Q: The target is an acyl carrier protein from a Saprospiraceae bacterium.

Target sequence: MKTHILQYLSYILGRPAQQIYSSDSLENDLQLDSIDRMDLIFKLENMFGVELSADEIEKVNTVDDLCFAFEHSHSLLTH

Starting nanobody, numbered sequentially: QVQLVESGGGVVQAGGSLRLSCAASGSISSNAVMAWYRQAPGNVRRLVAAIRTASGRTNYEDSVRGRFTISRDNAENTVSLQMNSLKPEDTAIYYCNVFFFDPAIGQPYESWGQGTQVTVSS

In silico complex, binder last:
């Protein structure tokens, strides 16, 4: 799951996945504003077959937060 | 390969309505996102609205919420954007987009339409 998230971020940012760090802020370091973040999360939700709550989305600030939110949500659904 | 053709753009007065349509040629994955983006002069292309093909769940950019409605018809090969209460700041080229990701190939598939101009005069 984290690998696919990094690959998608690499695709939209136009940079190698190795240059995307877990501590990077989506907004400040990767320059993804609120519209970009909403677009990104919606596509990841589709990719993994999950839906994040508003509370979960609000907690997503870094690449690590993003990965955690999807790994946690996917684990709870068990498919 | 999916080809997308937009239609329905034009010139309309503020407060008016337009309905954009996007026809897809070929098969669209049951697990795809279809979307409308727009690009105003001097700006980057930005999401307006998106819909998941499997669930029908929608997402809207805040400035269009309550005014624009994205929908698919029963054939699943056409997506529409109903635009009501149009404002001059909605003036842009509107692009249809389809996106899906197959983990087996490791890259997303994405295709864009040619764009249709929407101009809202005051």
């Amino acid at each position: 799951m984290k690998t696919h998230i990094l690959q998608y971020l690499s695709y939209i940012l136009g940079r190698p996945a190795q240059q995307i760090y877990s501590s990077d802020s989506l907004e400040n370091d990767l320059q993804l504003d609120s519209i970009d973040r909403m677009d990104l999360i919606f596509k990841l939700e589709n990719m993994f077959g999950v839906e994040l709550s508003a509370d979960e989305i609000e907690k997503v600030n870094t690449v690590d937060d993003l990965c955690f939110a999807f790994e946690h949500s996917h684990s709870l659904l068990t498919h | 390969q999916v080809q997308l053709v937009e239609s329905g753009g034009g010139v309309v007065q503020a407060g008016g309505s337009l309905r954009l349509s996007c026809a897809a040629s070929g098969s669209i994955s049951s697990n795809a996102v279809m979307a409308w983006y727009r690009q105003a002069p001097g700006n980057v292309r930005r999401l307006v609205a998106a819909i998941r093909t499997a669930s029908g769940r929608t997402n809207y950019e805040d400035s269009v919420r309550g005014r624009f409605t994205i929908s698919r018809d029963n054939a699943e090969n056409t997506v529409s954007l109903q635009m009501n209460s149009l404002k001059p700041e909605d003036t842009a080229i509107y692009y249809c987009n389809v996106f899906f990701f197959d983990p087996a190939i490791g890259q997303p598939y994405e295709s864009w339409g040619q764009g249709t101009q929407v101009t809202v005069s005051s």

A: All structures and binding effects here are computed from modelled interfaces, not measured.

Q: The first step is I51Q/E110R. Binder I51 in CDR2 grazes target F42, and E110 in CDR3 hydrogen-bonds to target Y11. Does predicted binding go up, go down or stay flat?

A: Down, sharply. The variant has no reliable pose, so contacts can't show which swap is responsible.

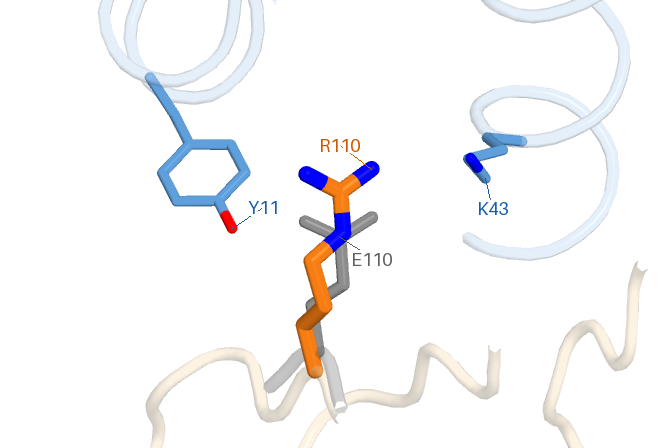
E110R, overlaid on the earlier pose, near target Y11 and K43, with the old side chain gray, the new one orange and target residues blue. In every panel, a dashed line is a polar contact in that particular model; some don't hold up in repeat predictions, and the text doesn't count them.

Q: V33G removes a CDR1 side chain resting on target F42 and N46. Gain, loss or neutral?

A: A predicted gain, making this the parent sequence. Glycine only brushes those residues, but elsewhere binder S55 gains a hydrogen bond to target E51, L47 meets target M38, and F99 meets target N46. Other contacts disappear, so the benefit may come from the interface resettling.

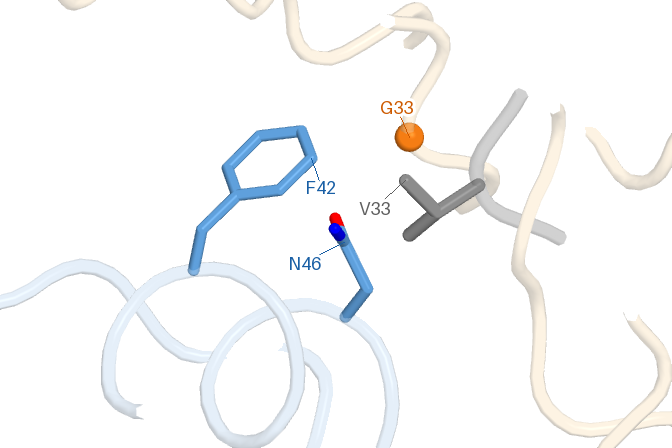
V33G beside target F42 and N46.

Q: I51Q/F101W changes the residue grazing target F42 and a CDR3 ring lying against target M47. Tighter or looser than the parent sequence?

A: Looser, in the prediction. Tryptophan keeps M47 and adds target Y8, while binder N59 loses target M38. The contacts don't clearly explain the decline.

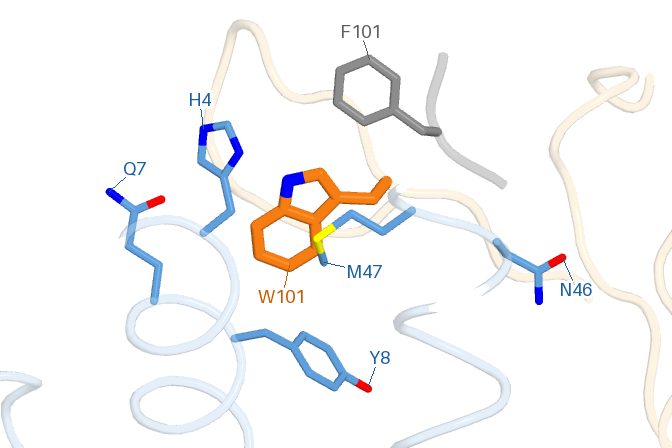
F101W among target H4, Y8 and M47.

Q: R52G/R57K alters two CDR2 arginines. R52 lies against target F42, hydrogen-bonds to N46 and pairs with E51; R57 pairs with target E45 and touches E51. Does the binder become less sticky?

A: Yes, it is predicted to be far less sticky. Lysine keeps both partners and bonds to the backbone of target L52, but glycine hardly reaches F42 or N46. Emptying position 52 probably costs both packing and polar bonds.

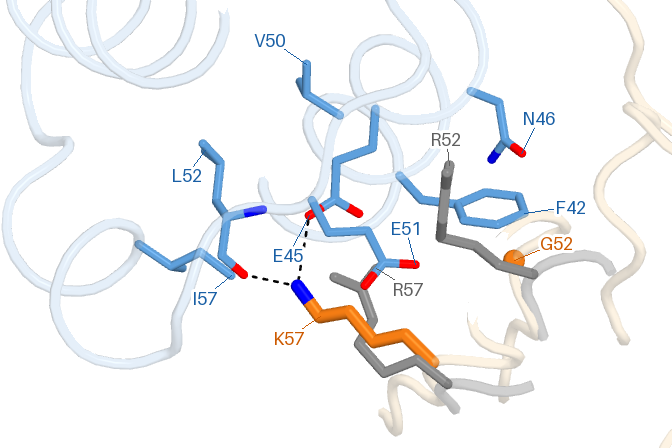
R52G/R57K near target F42, E45, N46, E51 and L52.

Q: Binder A32 in CDR1 skims target N46, and N97 in CDR3 skims target K43. How would A32P/N97D change the interaction?

A: It is expected to weaken it greatly, even though aspartate forms a salt bridge with K43. Proline still skims N46. It might strain the loop, but the contacts offer no explanation.

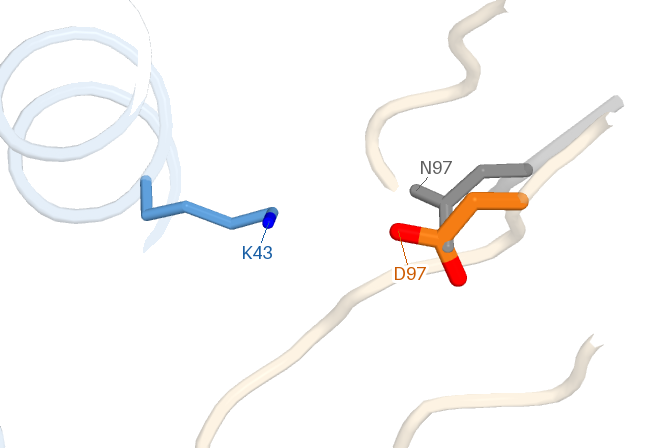
N97D beside target K43.

Q: In R57K/F99Y, the arginine contacts target E45 and E51, and the CDR3 phenylalanine sits against target K43, N46 and M47. Does binding drop?

A: Yes, predicted binding drops. Both replacements keep those partners, and lysine again bonds to the target L52 backbone. Even conservative swaps can cost something that contacts don't reveal.

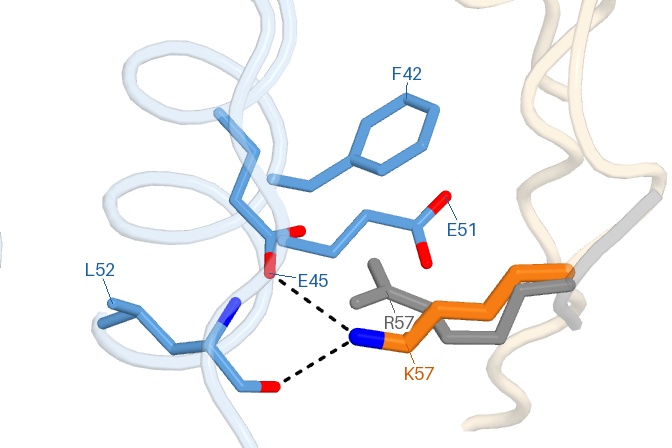
R57K near target E45, E51 and L52.

Q: Next is G33F/N59T. The glycine lightly touches target F42 and N46, and N59 in CDR2 leans on target M38. Up, down or flat?

A: Far down, by prediction, with no dependable pose. A rigid ring may be too bulky at 33, though threonine could also be responsible.

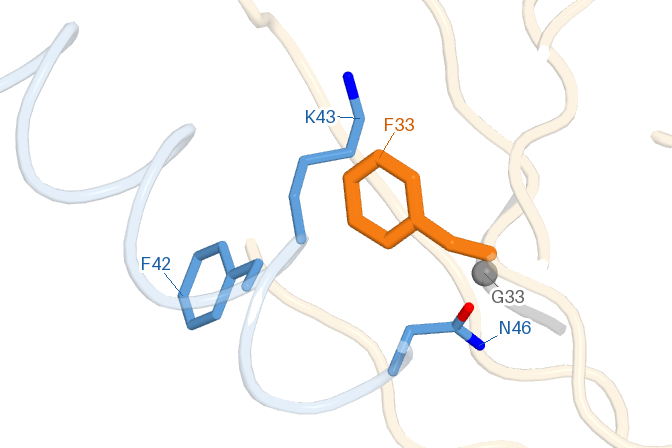
G33F near target F42, K43 and N46.

Q: I51N/F99I replaces the isoleucine at the edge of target F42 and the ring against target K43, N46 and M47. Gain, loss or neutral?

A: A large predicted loss. Isoleucine at 99 trades M47 for F42, and binder N97 gains a hydrogen bond to K43. Asparagine at 51 remains marginal. This position usually faces a nanobody's core, so a polar replacement might disturb the fold.

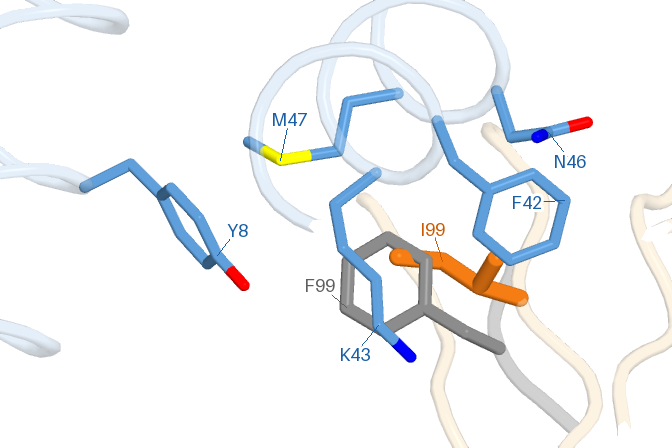
F99I among target F42, K43, N46 and M47.

Q: I51M/F99D changes the same two residues, with the same starting contacts. Tighter or looser?

A: Predicted to be looser. Aspartate pairs with target K43 but gives up M47, and binder R52 and R57 lose interactions with target E51. The new charge pair may not repay those losses.

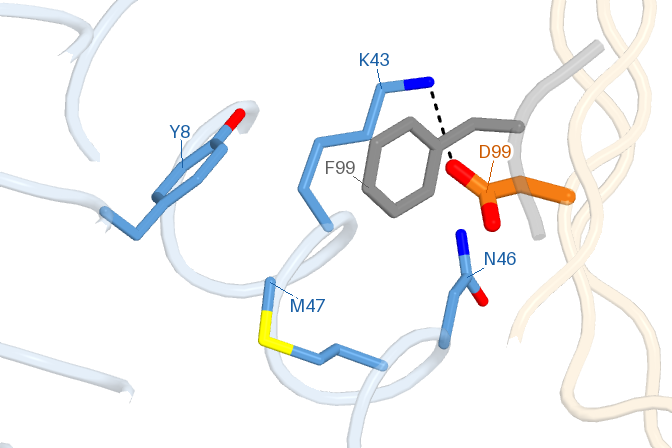
D99, from F99D, near target K43, N46 and M47.

Q: What about S55A/R57K? In CDR2, S55 hydrogen-bonds to target E51, while R57 touches it and pairs with target E45. Less sticky?

A: Yes, much less in the model. Lysine retains the salt bridge, but alanine makes no lasting contact. Losing the serine hydroxyl plausibly contributes, although R57K has also accompanied other declines.

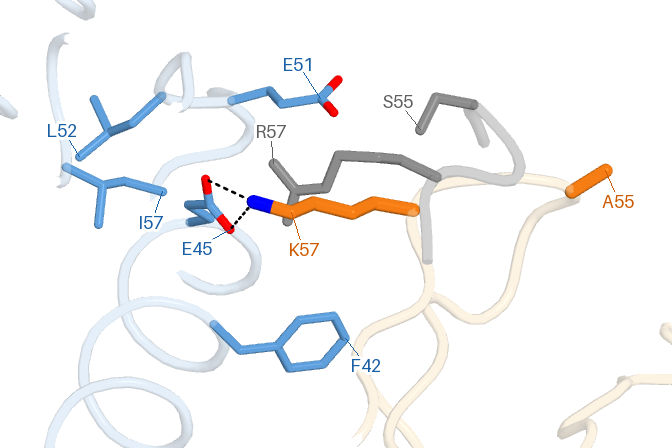
S55A/R57K near target E45 and E51.

Q: S55G/P108V removes that serine's bond to target E51 and replaces a CDR3 proline that just reaches target M47. What happens to the interaction?

A: The prediction is a much weaker one. Valine settles against target Y8 and Y11, but glycine has no steady partner, binder R52 and F99 lose contacts with target N46, and N59 leaves target M38. Those losses may outweigh the added packing.

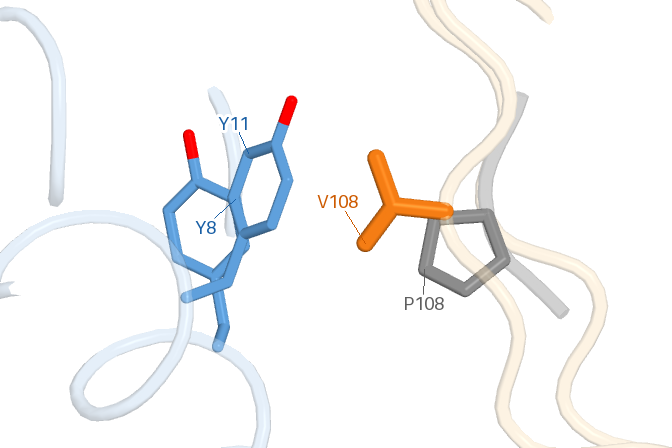
P108V near target Y8 and Y11, with the old binder overlaid on the new pose.

Q: R52G/N59Q changes the arginine spanning target F42, N46 and E51, and the asparagine on target M38. Does binding drop?

A: Yes, steeply, as modelled. Glutamine reaches target F42 and hydrogen-bonds to E45, but glycine again leaves little contact at 52. Both R52G variants fare badly, suggesting this position needs a substantial side chain.

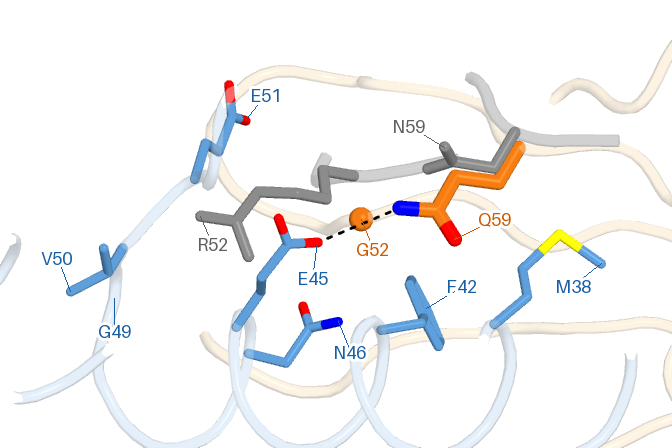
R52G/N59Q near target M38, F42, E45, N46 and E51.

Q: G33I/R52M swaps the glycine brushing target F42 and N46, along with that same arginine. Up, down or flat?

A: Up, in the prediction, and this becomes the parent sequence. Isoleucine lies against target F42, K43 and N46, and methionine against F42, E45 and N46. Together they seem to cover this helix well enough to offset the arginine's polar bonds and binder S55's lost bond to target E51. Neither swap can be credited alone.

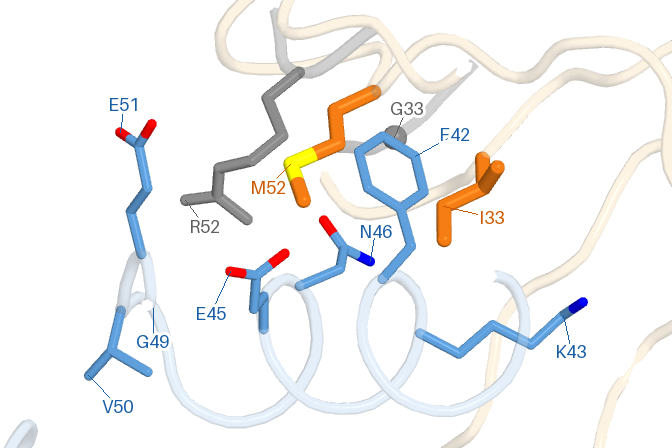
G33I/R52M against target F42, K43, E45 and N46.

Q: I33K/R57K replaces the isoleucine on target F42, K43 and N46, and the arginine now paired with both target E45 and E51. Gain, loss or neutral?

A: A heavy predicted loss, with no trustworthy pose. Lysine at 33 would put positive charge beside K43, a plausible penalty, though its effect can't be separated from R57K.

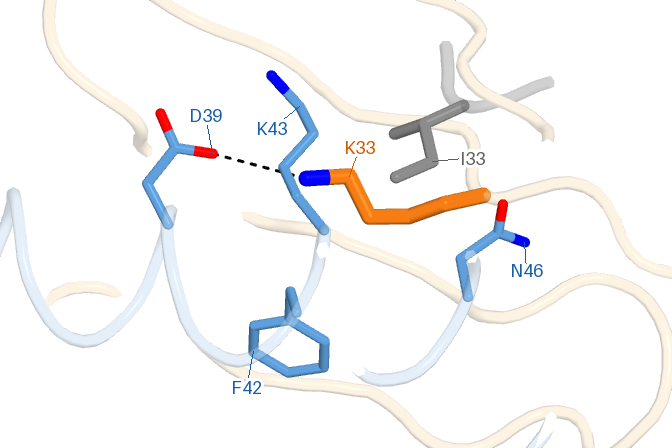
I33K near target D39, F42 and K43.

Q: Binder N59 now touches target F42 and hydrogen-bonds to the M38 backbone. Is N59D tighter or looser?

A: Neither; predicted affinity roughly matches the parent sequence, which stays. Aspartate loses the hydrogen bond but rests against both residues, so that bond appears dispensable.

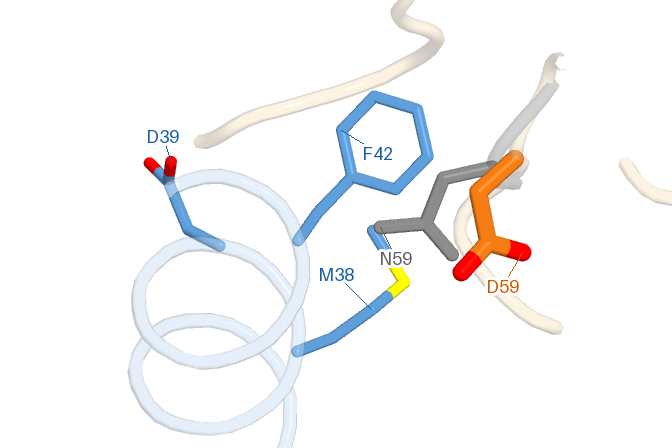
N59D beside target M38 and F42.

Q: T58M changes a CDR2 residue that hardly touches target F42. Does the binder get less sticky?

A: No, it is predicted to be about equally sticky, and the swap isn't kept. Methionine makes no more contact, probably because this position lies at the interface's margin.

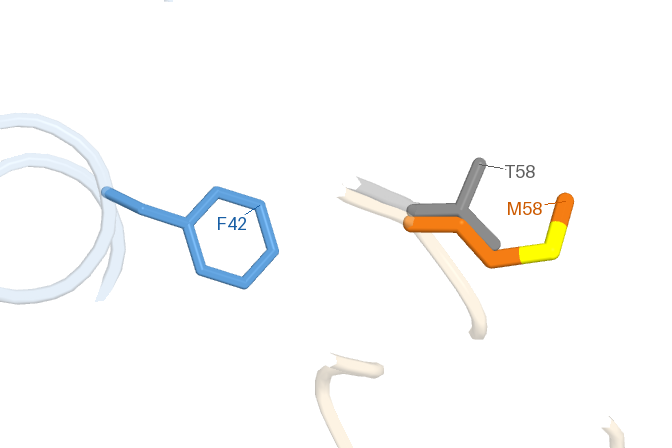
T58M near target F42.

Q: How would R57L/F101I affect the interaction? The arginine pairs with target E45 and E51, and the phenylalanine rests on target M47.

A: It is predicted to weaken it severely, leaving no credible pose. Leucine cannot form salt bridges, a likely cost, though losing the ring at 101 may matter too.

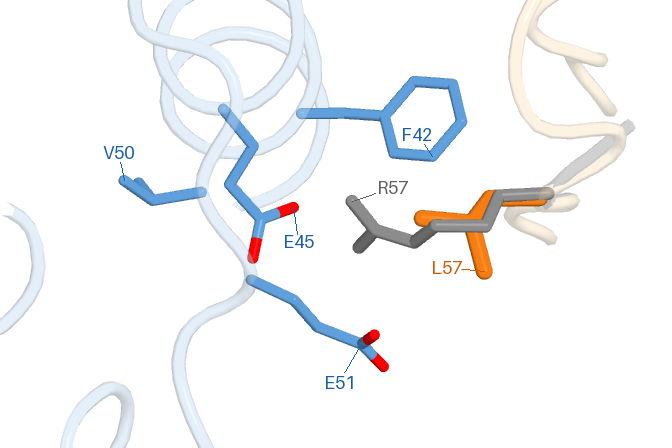
R57L near target E45 and E51, overlaid on the earlier pose.

Q: P103Y replaces a CDR3 proline lying against target H4. Does binding drop?

A: No, computed binding holds about steady, and the parent sequence stays. Tyrosine hydrogen-bonds to the backbone of target M47 instead, apparently an even trade.

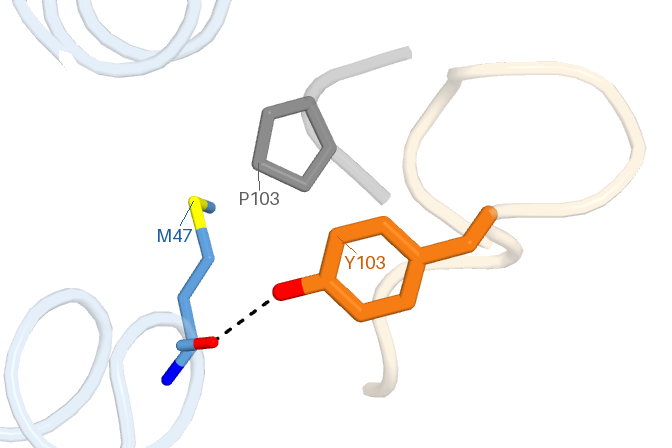
P103Y near target M47, with the old binder overlaid on the new pose.

Q: F99L/I105S changes two CDR3 residues. The phenylalanine now touches target Y8 and K43, and the isoleucine has no stable partner. Up, down or flat?

A: Predicted binding goes up, and both swaps are kept. Leucine retains Y8 and K43, while serine grazes target H4 and Q7. Binder F101, P108 and E110 gain packing on target K43, Y8 and Y11 respectively, though P103 leaves H4. The loop may seat better through either swap or both.

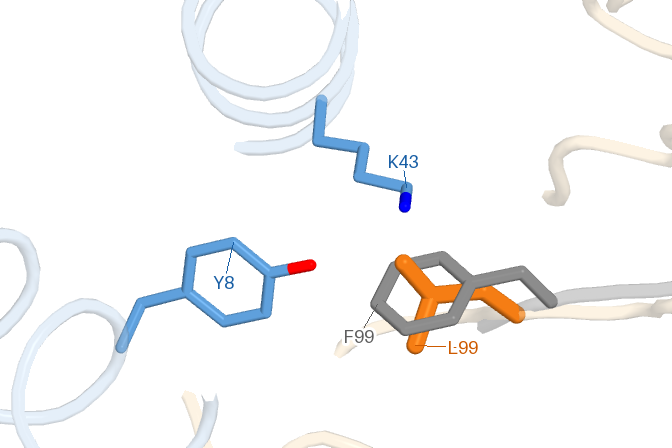
F99L beside target Y8 and K43.

Q: Which design is best overall?

A: The one carrying V33I/R52M/F99L/I105S. It has a confidently modelled interface and is predicted to bind far better than the start.

Its sequence: QVQLVESGGGVVQAGGSLRLSCAASGSISSNAIMAWYRQAPGNVRRLVAAIMTASGRTNYEDSVRGRFTISRDNAENTVSLQMNSLKPEDTAIYYCNVLFFDPASGQPYESWGQGTQVTVSS

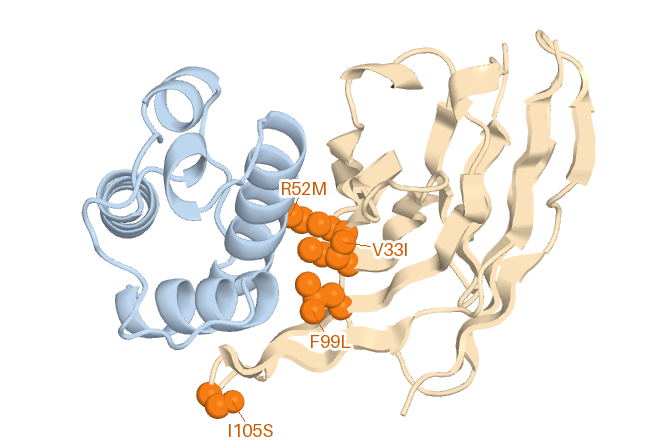
The final complex, with the target pale blue, the binder pale orange and side chains that differ from the start as orange spheres.

Q: What does this target want from a binder?

A: The predictions favor nonpolar, nonaromatic side chains over the target helix bearing F42, K43 and N46, namely isoleucine at binder 33 and methionine at 52, with A50 and N59 also on F42. In CDR3, they favor L99, F101 and P108 covering target Y8, Y11, K43 and M47, with E110 hydrogen-bonded to Y11.

Polar contacts flank this packing. Binder R57 pairs with target E45 and E51. In the framework, binder R46 pairs with target D33 and D36, and Y37 hydrogen-bonds to target D39 and K43, though neither is varied here. Binder positions 58, 59 and 103 each tolerate a single swap without predicted benefit.

The predictions discourage replacing binder I51, S55 or R57, putting glycine at 52, placing phenylalanine or lysine at 33, and adding aspartate merely to pair with target K43. All those warnings come from paired swaps, so individual blame remains uncertain.